Side-chain edits at the interface of a nanobody and a plasmid stabilization protein

The target was a bacterial plasmid stabilization protein, possibly a single domain of a larger chain. Its site was mostly helical, with a strand alongside, and combined aromatic and aliphatic side chains with charged and polar ones. All structures were predicted, and every binding outcome was computed from their interfaces rather than measured.

Target sequence: MIIEFLDEAEQELFEAAYWYESKEAGLGIRFRNEIFHILNRIIDDPLLWRERTGGYRRVNCLIFPYFVPFFIRGNKIIIAAIAHDHRKPGYWKSRA

Starting nanobody sequence: EVQLVESGGGLVQAGGSLRLSCVASGITSGLIVMAWYRQPPGNERDWVATILTRLTDYADSVKGRFTVSRDNAKNTLYLQMNSLEPEDTATYYCWDYLKRIWGQGTLVTVSS

Predicted starting complex, target first:
Amino acid sequence: MIIEFLDEAEQELFEAAYWYESKEAGLGIRFRNEIFHILNRIIDDPLLWRERTGGYRRVNCLIFPYFVPFFIRGNKIIIAAIAHDHRKPGYWKSRA
Amino acid sequence: EVQLVESGGGLVQAGGSLRLSCVASGITSGLIVMAWYRQPPGNERDWVATILTRLTDYADSVKGRFTVSRDNAKNTLYLQMNSLEPEDTATYYCWDYLKRIWGQGTLVTVSS
Repeated sequence: MIIEFLDEAEQELFEAAYWYESKEAGLGIRFRNEIFHILNRIIDDPLLWRERTGGYRRVNCLIFPYFVPFFIRGNKIIIAAIAHDHRKPGYWKSRA
Repeated sequence: EVQLVESGGGLVQAGGSLRLSCVASGITSGLIVMAWYRQPPGNERDWVATILTRLTDYADSVKGRFTVSRDNAKNTLYLQMNSLEPEDTATYYCWDYLKRIWGQGTLVTVSS
């Protein structure tokens, strides 16, 4: 399967990483690496993560207050957001 | 199988420029989440730059001097290195985060 980042999700990743890096040197790198590890977990077994109302799946970060909502569309895994836990629930659903 | 092969390294004087290439061989679905790392002699591998679909990020030590780019039609990742310093001397590796593979590296030596 092929991972595809929506433009908004890519921007959210970089914005969050820049924010964390501004708070502590190296913290943005750790955040970005956590997200990339989540992408590896998704691509290794995309169906492991239960499908939720609205047709999406998600993986939570271990130590950061973020999660990665994604959709499976044919051969594609669409990364819909790099979403902060405290943003409006489901704000990214209209993107897919 | 997919392999990453770096090239373009060499000896260059301080202040000079080099362009590195990383070519993916084999069947690939594109280069989505890619990075350059470097390993100075006797040291650990350090992150240099990351590129996703459009956005890039750089280590502070190379910002303004290095530019990462990609040509997906050629399955090639590039690193343009300008204003090189002796501290940039290292073996440079490309890394594919999603396939979890390293290239074999290309040596860059910057002489003072």

Residues were numbered sequentially along each chain, without an antibody numbering scheme. In the starting model, the binder's Val33 in CDR1, Thr50 and Leu52 in CDR2, and Tyr97 in CDR3 gathered around target Phe36, while binder residues 53 to 55 hydrogen-bonded to target Glu10. A script chose the edits, making each candidate from the best design so far, here called the template.

With Leu55 to Arg in CDR2, the first candidate was expected to bind far less tightly. The leucine had rested against target Glu10, Gln11 and Phe14 and made a backbone hydrogen bond to Glu10, whereas the edited binder could not be placed reliably. Arginine might have seemed suited to a nearby glutamate, and the contacts did not explain its failure in this template.

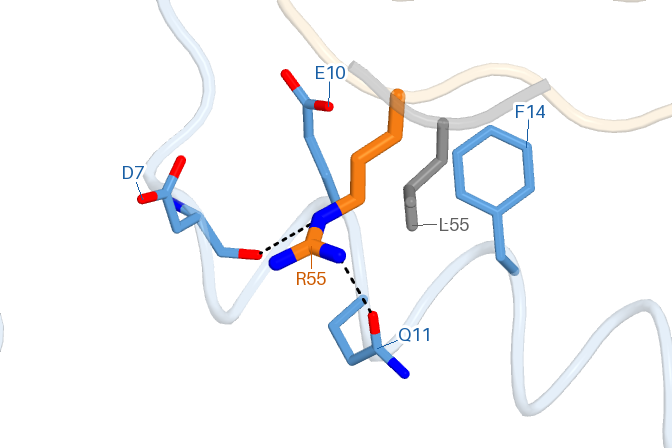
Leu55 to Arg beside target Asp7, Glu10, Gln11 and Phe14, with the old side chain in gray, the new one in orange and the target residues in blue. Throughout, dashed lines are the polar contacts of just the one model drawn; the description keeps to bonds found in a majority of the models.

Tyr97 to Asn, in CDR3, weakened predicted binding. Both residues touched target Phe36, but a small polar amide probably offered the phenyl ring a poorer surface than tyrosine had.

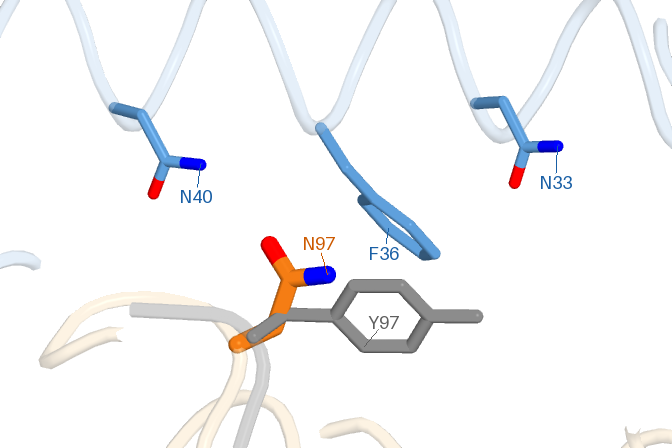
Tyr97 to Asn with target Asn33, Phe36 and Asn40.

The combination of Leu52 to Val, Leu55 to Phe and Tyr97 to Glu was expected to weaken binding greatly. Leu52 had lain among target Phe5, Glu10, Phe14 and Phe36, with Leu55 also on Phe14 and Tyr97 on Phe36. No dependable complex emerged. A shorter residue at 52, a bulkier one at 55 or a charge beside Phe36 could each have been responsible.

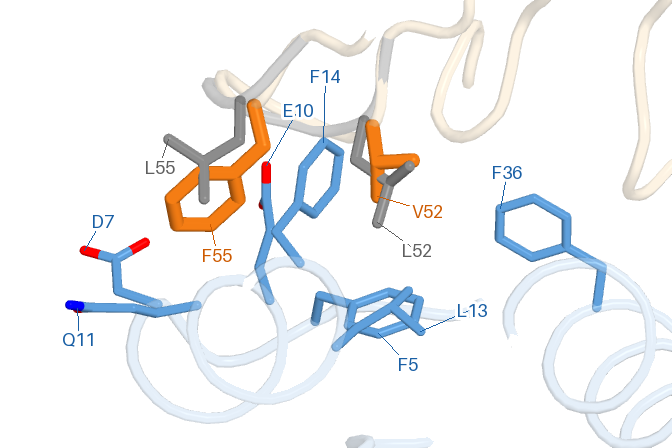
Leu52 to Val and Leu55 to Phe, laid onto the template's pose near target Phe5, Glu10, Phe14 and Phe36.

A candidate carrying Leu52 to Arg, Tyr97 to Arg and Arg100 to Lys was a large predicted regression from the template. Its position on the target was uncertain. Charges had replaced residues that lay against target phenylalanines, a plausible cost, but this could not be separated from the milder edit at Arg100, which had touched target Asn40.

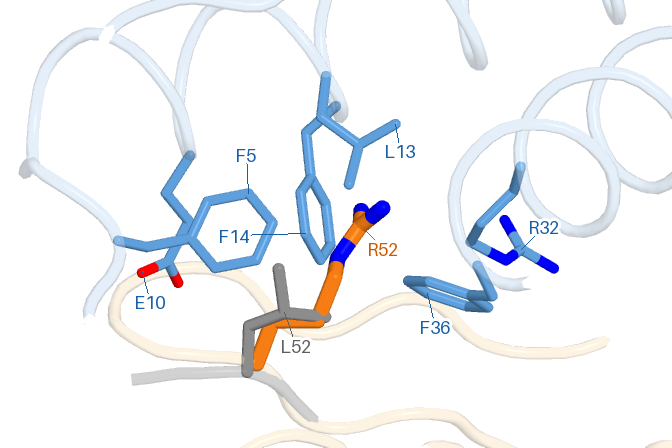
Leu52 to Arg, superimposed on the template's pose among target Phe5, Phe14, Arg32 and Phe36.

With Leu52 to Ala, Arg54 to Lys and Leu98 to Tyr, the binder was expected to bind much less tightly. The model gave no trustworthy arrangement. Alanine removed most of the side chain that had reached the target's aromatic rings, although Arg54 had made a backbone hydrogen bond to target Glu10 and Leu98 had met target Leu39, so any of the edits might have contributed.

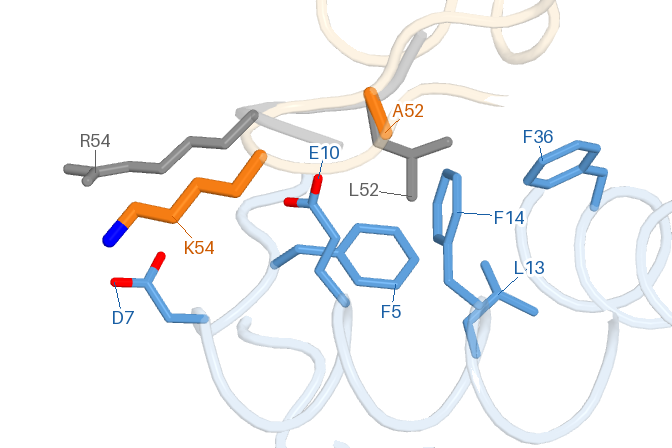
Leu52 to Ala and Arg54 to Lys, laid onto the template's pose by target Phe5, Asp7, Glu10, Phe14 and Phe36.

Leu98 to Glu, in CDR3, sharply weakened predicted binding. The leucine had made a nonpolar contact with target Leu39, and the candidate had no well-defined placement. A carboxylate is costly to withdraw from water, and a leucine neighbour would presumably have offered little in return.

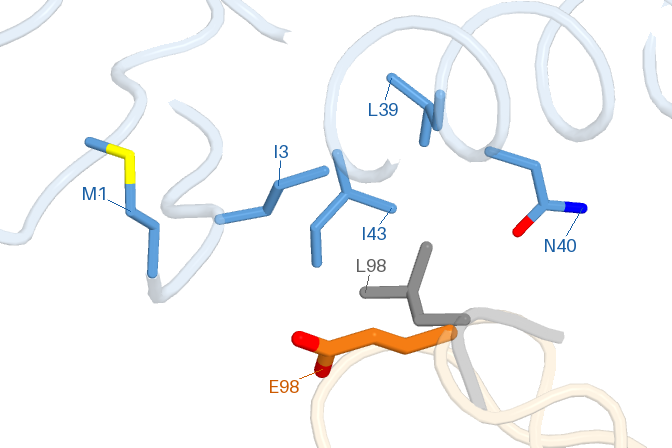
Leu98 to Glu, overlaid on the template's pose near target Ile3, Leu39, Asn40 and Ile43.

Val33 to Pro, in CDR1, was expected to improve binding, and this candidate became the template. Proline kept the contact with target Phe36, while binder Ile32 newly reached target Phe5 and binder Leu98 gained a backbone hydrogen bond to target Asn40. Because proline restricts the backbone, it may have settled the loop in a shape that seated the wider interface better.

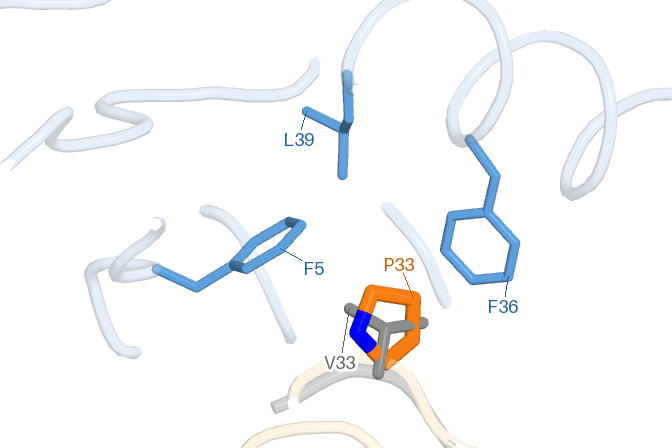
Val33 to Pro with target Phe5, Phe36 and Leu39.

Arg100 to Lys, in CDR3, brought essentially no predicted change from the template and was not retained. The arginine by then only grazed target His37 and Asn40, and the lysine lay against Asn40. Either long, positive side chain apparently served at this stage.

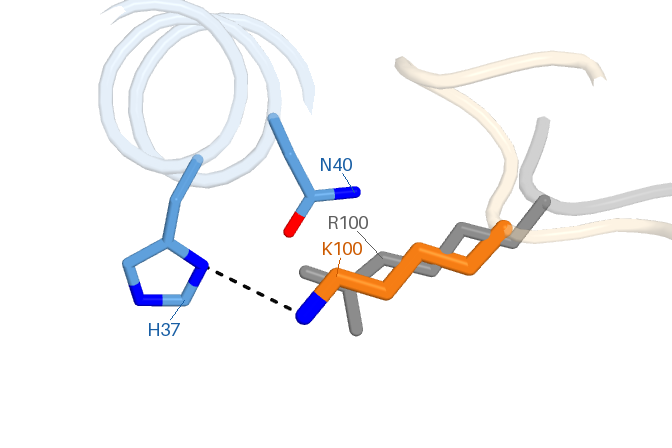
Arg100 to Lys beside target His37 and Asn40.

With Leu55 to Gly, the binder was expected to bind far less tightly. No reliable complex was obtained. Glycine had no side chain to replace the leucine's contacts with target Glu10, Gln11 and Phe14, and its flexibility may also have loosened the segment that hydrogen-bonded to Glu10.

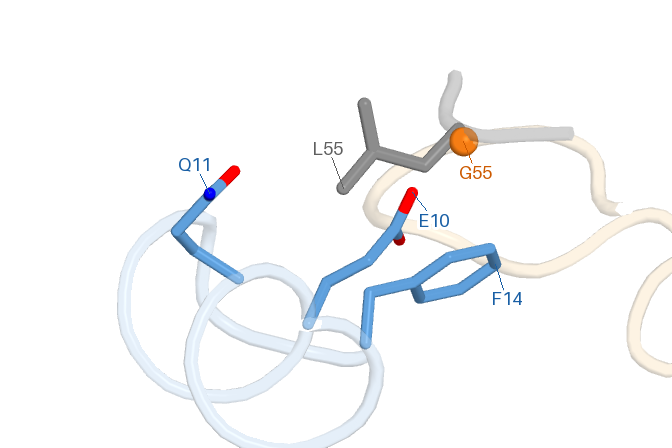
Leu55 to Gly, laid onto the template's pose against target Glu10, Gln11 and Phe14.

Leu98 to Arg greatly weakened modelled binding. In the template, the leucine touched target Ile3 and Leu39 and made a backbone hydrogen bond to Asn40; with arginine, the binder's orientation was unresolved. Both signs of charge had now fared badly here, suggesting that this patch needed a nonpolar partner.

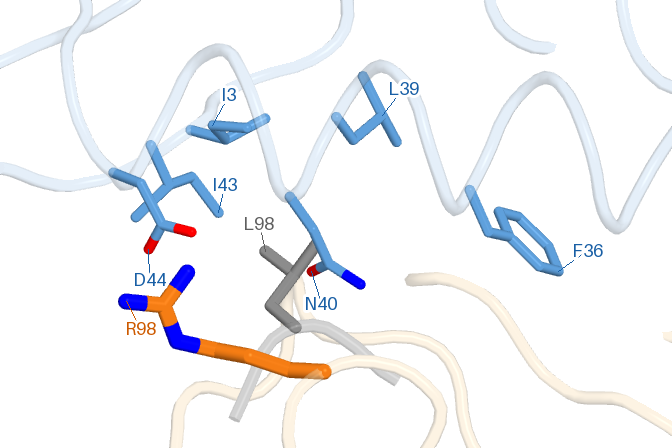
Leu98 to Arg with target Ile3, Leu39, Asn40 and Asp44.

Thr50 to Leu, in CDR2, was expected to improve binding and was carried forward with Pro33. Threonine had touched only target Phe36, whereas leucine also reached target Arg32. Elsewhere, binder Arg100 gained a salt bridge to target Asp44. The larger hydrocarbon side chain probably filled the space between the ring and the arginine more fully, and the new ion pair may have added to the gain.

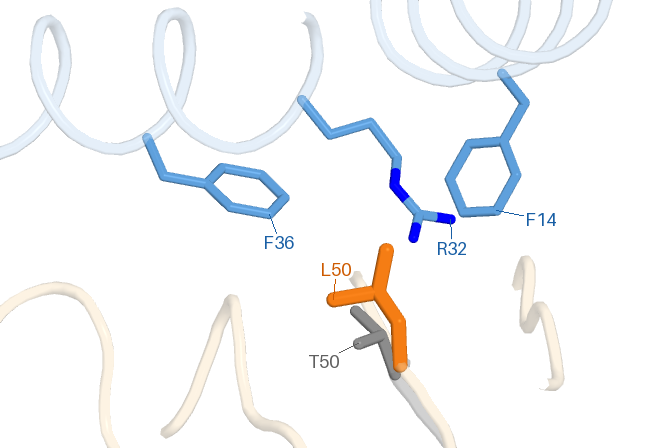
Thr50 to Leu among target Phe14, Arg32 and Phe36.

Thr53 to Tyr, also in CDR2, was a large predicted regression from the new template. Threonine had engaged target Glu10 through both backbone and side-chain hydrogen bonds, and the candidate could not be positioned with confidence. The ring may simply have been too bulky for a segment lying so close to the target.

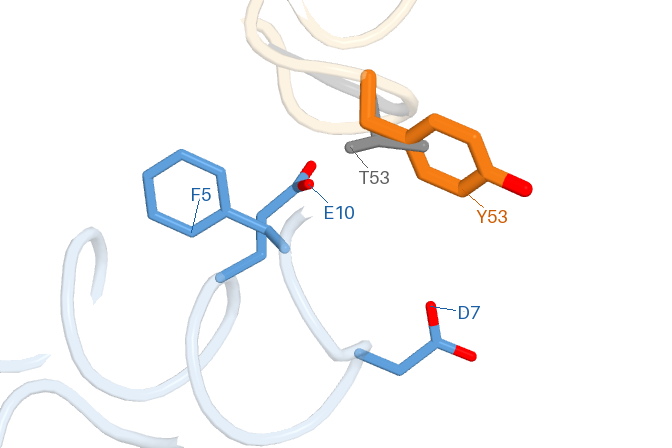
Thr53 to Tyr, superimposed on the template's pose near target Phe5, Asp7 and Glu10.

With Arg54 to Leu, the binder was expected to bind much less tightly. In this template the arginine formed a salt bridge with target Asp7. Leucine preserved the backbone hydrogen bond to target Glu10 but gave up that bridge, and the one between binder Arg100 and target Asp44 disappeared too. Charge pairing therefore seemed to matter even when the backbone contact survived.

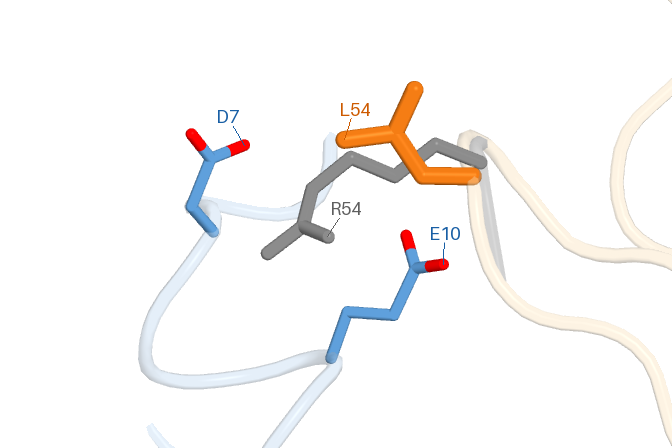
Arg54 to Leu beside target Asp7 and Glu10.

Asp57 to Lys, in CDR2, severely weakened predicted binding. The aspartate had lain against target Phe14 and Tyr18 and formed a salt bridge with target Arg32. The candidate lacked a credible bound arrangement, plausibly because reversing the charge turned attraction to Arg32 into repulsion.

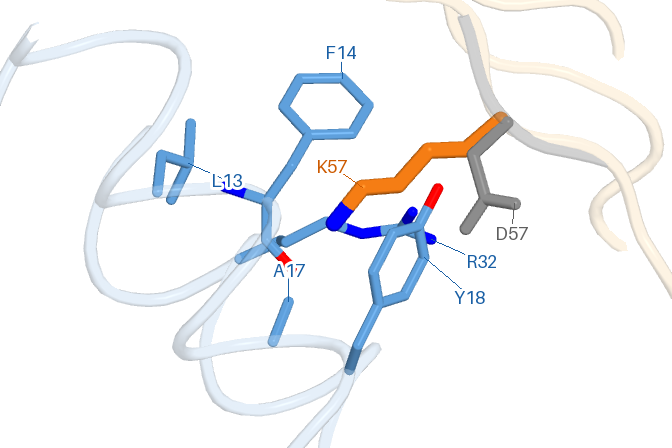
Asp57 to Lys, laid onto the template's pose near target Phe14, Tyr18 and Arg32.

The combination of Ile32 to Asn, Thr53 to Val and Leu55 to Arg was expected to improve binding, and all three edits entered the template. Asn32 gave up the isoleucine's contact with target Phe5 and found no steady replacement. Val53 lost the threonine's side-chain hydrogen bond but lay against target Glu10 and kept the backbone bond, suggesting that compact shape mattered more there than a hydroxyl. Arg55 retained the leucine's contacts and added salt bridges to target Asp7 and Glu10.

None of these edits could be credited alone. Leu55 to Arg had fared very badly in the starting design, so its effect apparently depended on the accompanying edits, on the earlier Pro33 and Leu50, or on both.

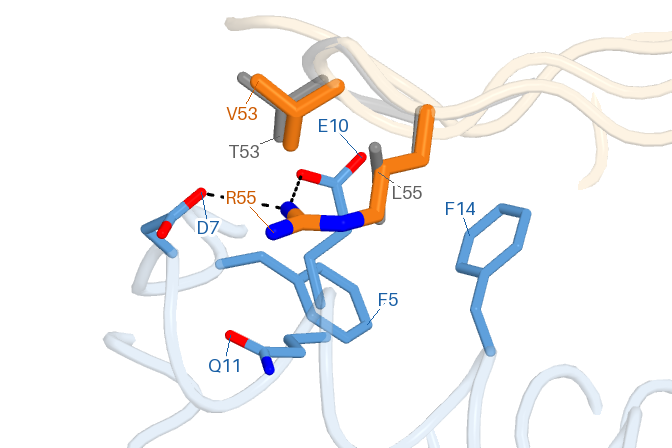
Thr53 to Val and Leu55 to Arg with target Phe5, Asp7, Glu10, Gln11 and Phe14.

Tyr97 to Phe was a large regression from this template in computed binding. Phenylalanine still met target Phe36, but a backbone hydrogen bond to target Asn40, which the tyrosine had by then acquired, was lost. The residues differ only by a hydroxyl, so that group probably supported the bond, either directly or by positioning the loop.

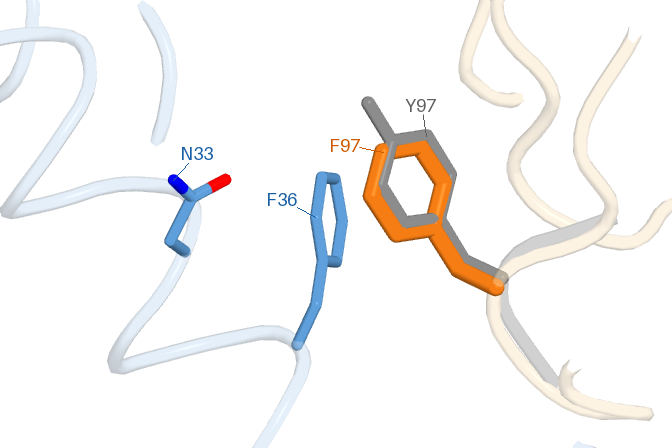
Tyr97 to Phe beside target Asn33 and Phe36.

With Arg55 to Val, the binder was expected to bind far less tightly. Valine kept the backbone hydrogen bond to target Glu10 and still touched Glu10 and Phe14, but it no longer reached Gln11 and could not form the salt bridges to Asp7 and Glu10. In this template, the position appeared to benefit from arginine's charge and length.

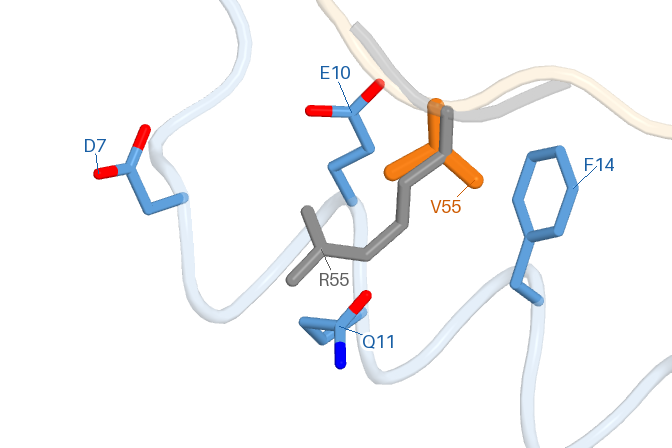
Arg55 to Val with target Asp7, Glu10, Gln11 and Phe14.

The best design overall thus carried Ile32 to Asn, Val33 to Pro, Thr50 to Leu, Thr53 to Val and Leu55 to Arg. It was predicted to bind far better than the starting nanobody, and its interface was modelled with confidence.

Final sequence: EVQLVESGGGLVQAGGSLRLSCVASGITSGLNPMAWYRQPPGNERDWVALILVRRTDYADSVKGRFTVSRDNAKNTLYLQMNSLEPEDTATYYCWDYLKRIWGQGTLVTVSS

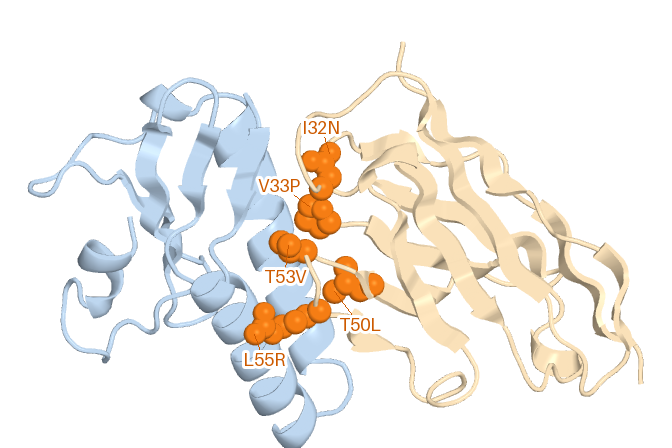
The whole final complex, with the target in pale blue, the binder in pale orange and the side chains that differ from the start as orange spheres.

Taken together, the predictions favored a binder that covered the target's Phe5, Phe14 and Phe36 with nonpolar side chains. Proline at 33 and leucine at 50 each helped as single edits. Leu52 reached all these rings, and every candidate that replaced it did much worse, although it was never edited alone. In CDR3, tyrosine was preferred at 97 over both asparagine and phenylalanine, and leucine at 98 suited target Ile3 and Leu39. Framework Trp47 lay against target Ile29 and Arg32 but went untested.

Around this core, the predictions favored complementary charges: binder Arg54 toward target Asp7, binder Asp57 toward target Arg32 and, with the other retained edits present, binder Arg55 toward target Asp7 and Glu10. A compact residue at 53 suited the backbone hydrogen bonding to Glu10. Binder Arg100 paired with target Asp44, though lysine had served about as well before that bridge appeared. The models argued against a charge at 98, a positive residue at 57, a bulky ring at 53, leucine at 54 and a small residue at 55, and against assuming that an edit rejected in one template would fail in another.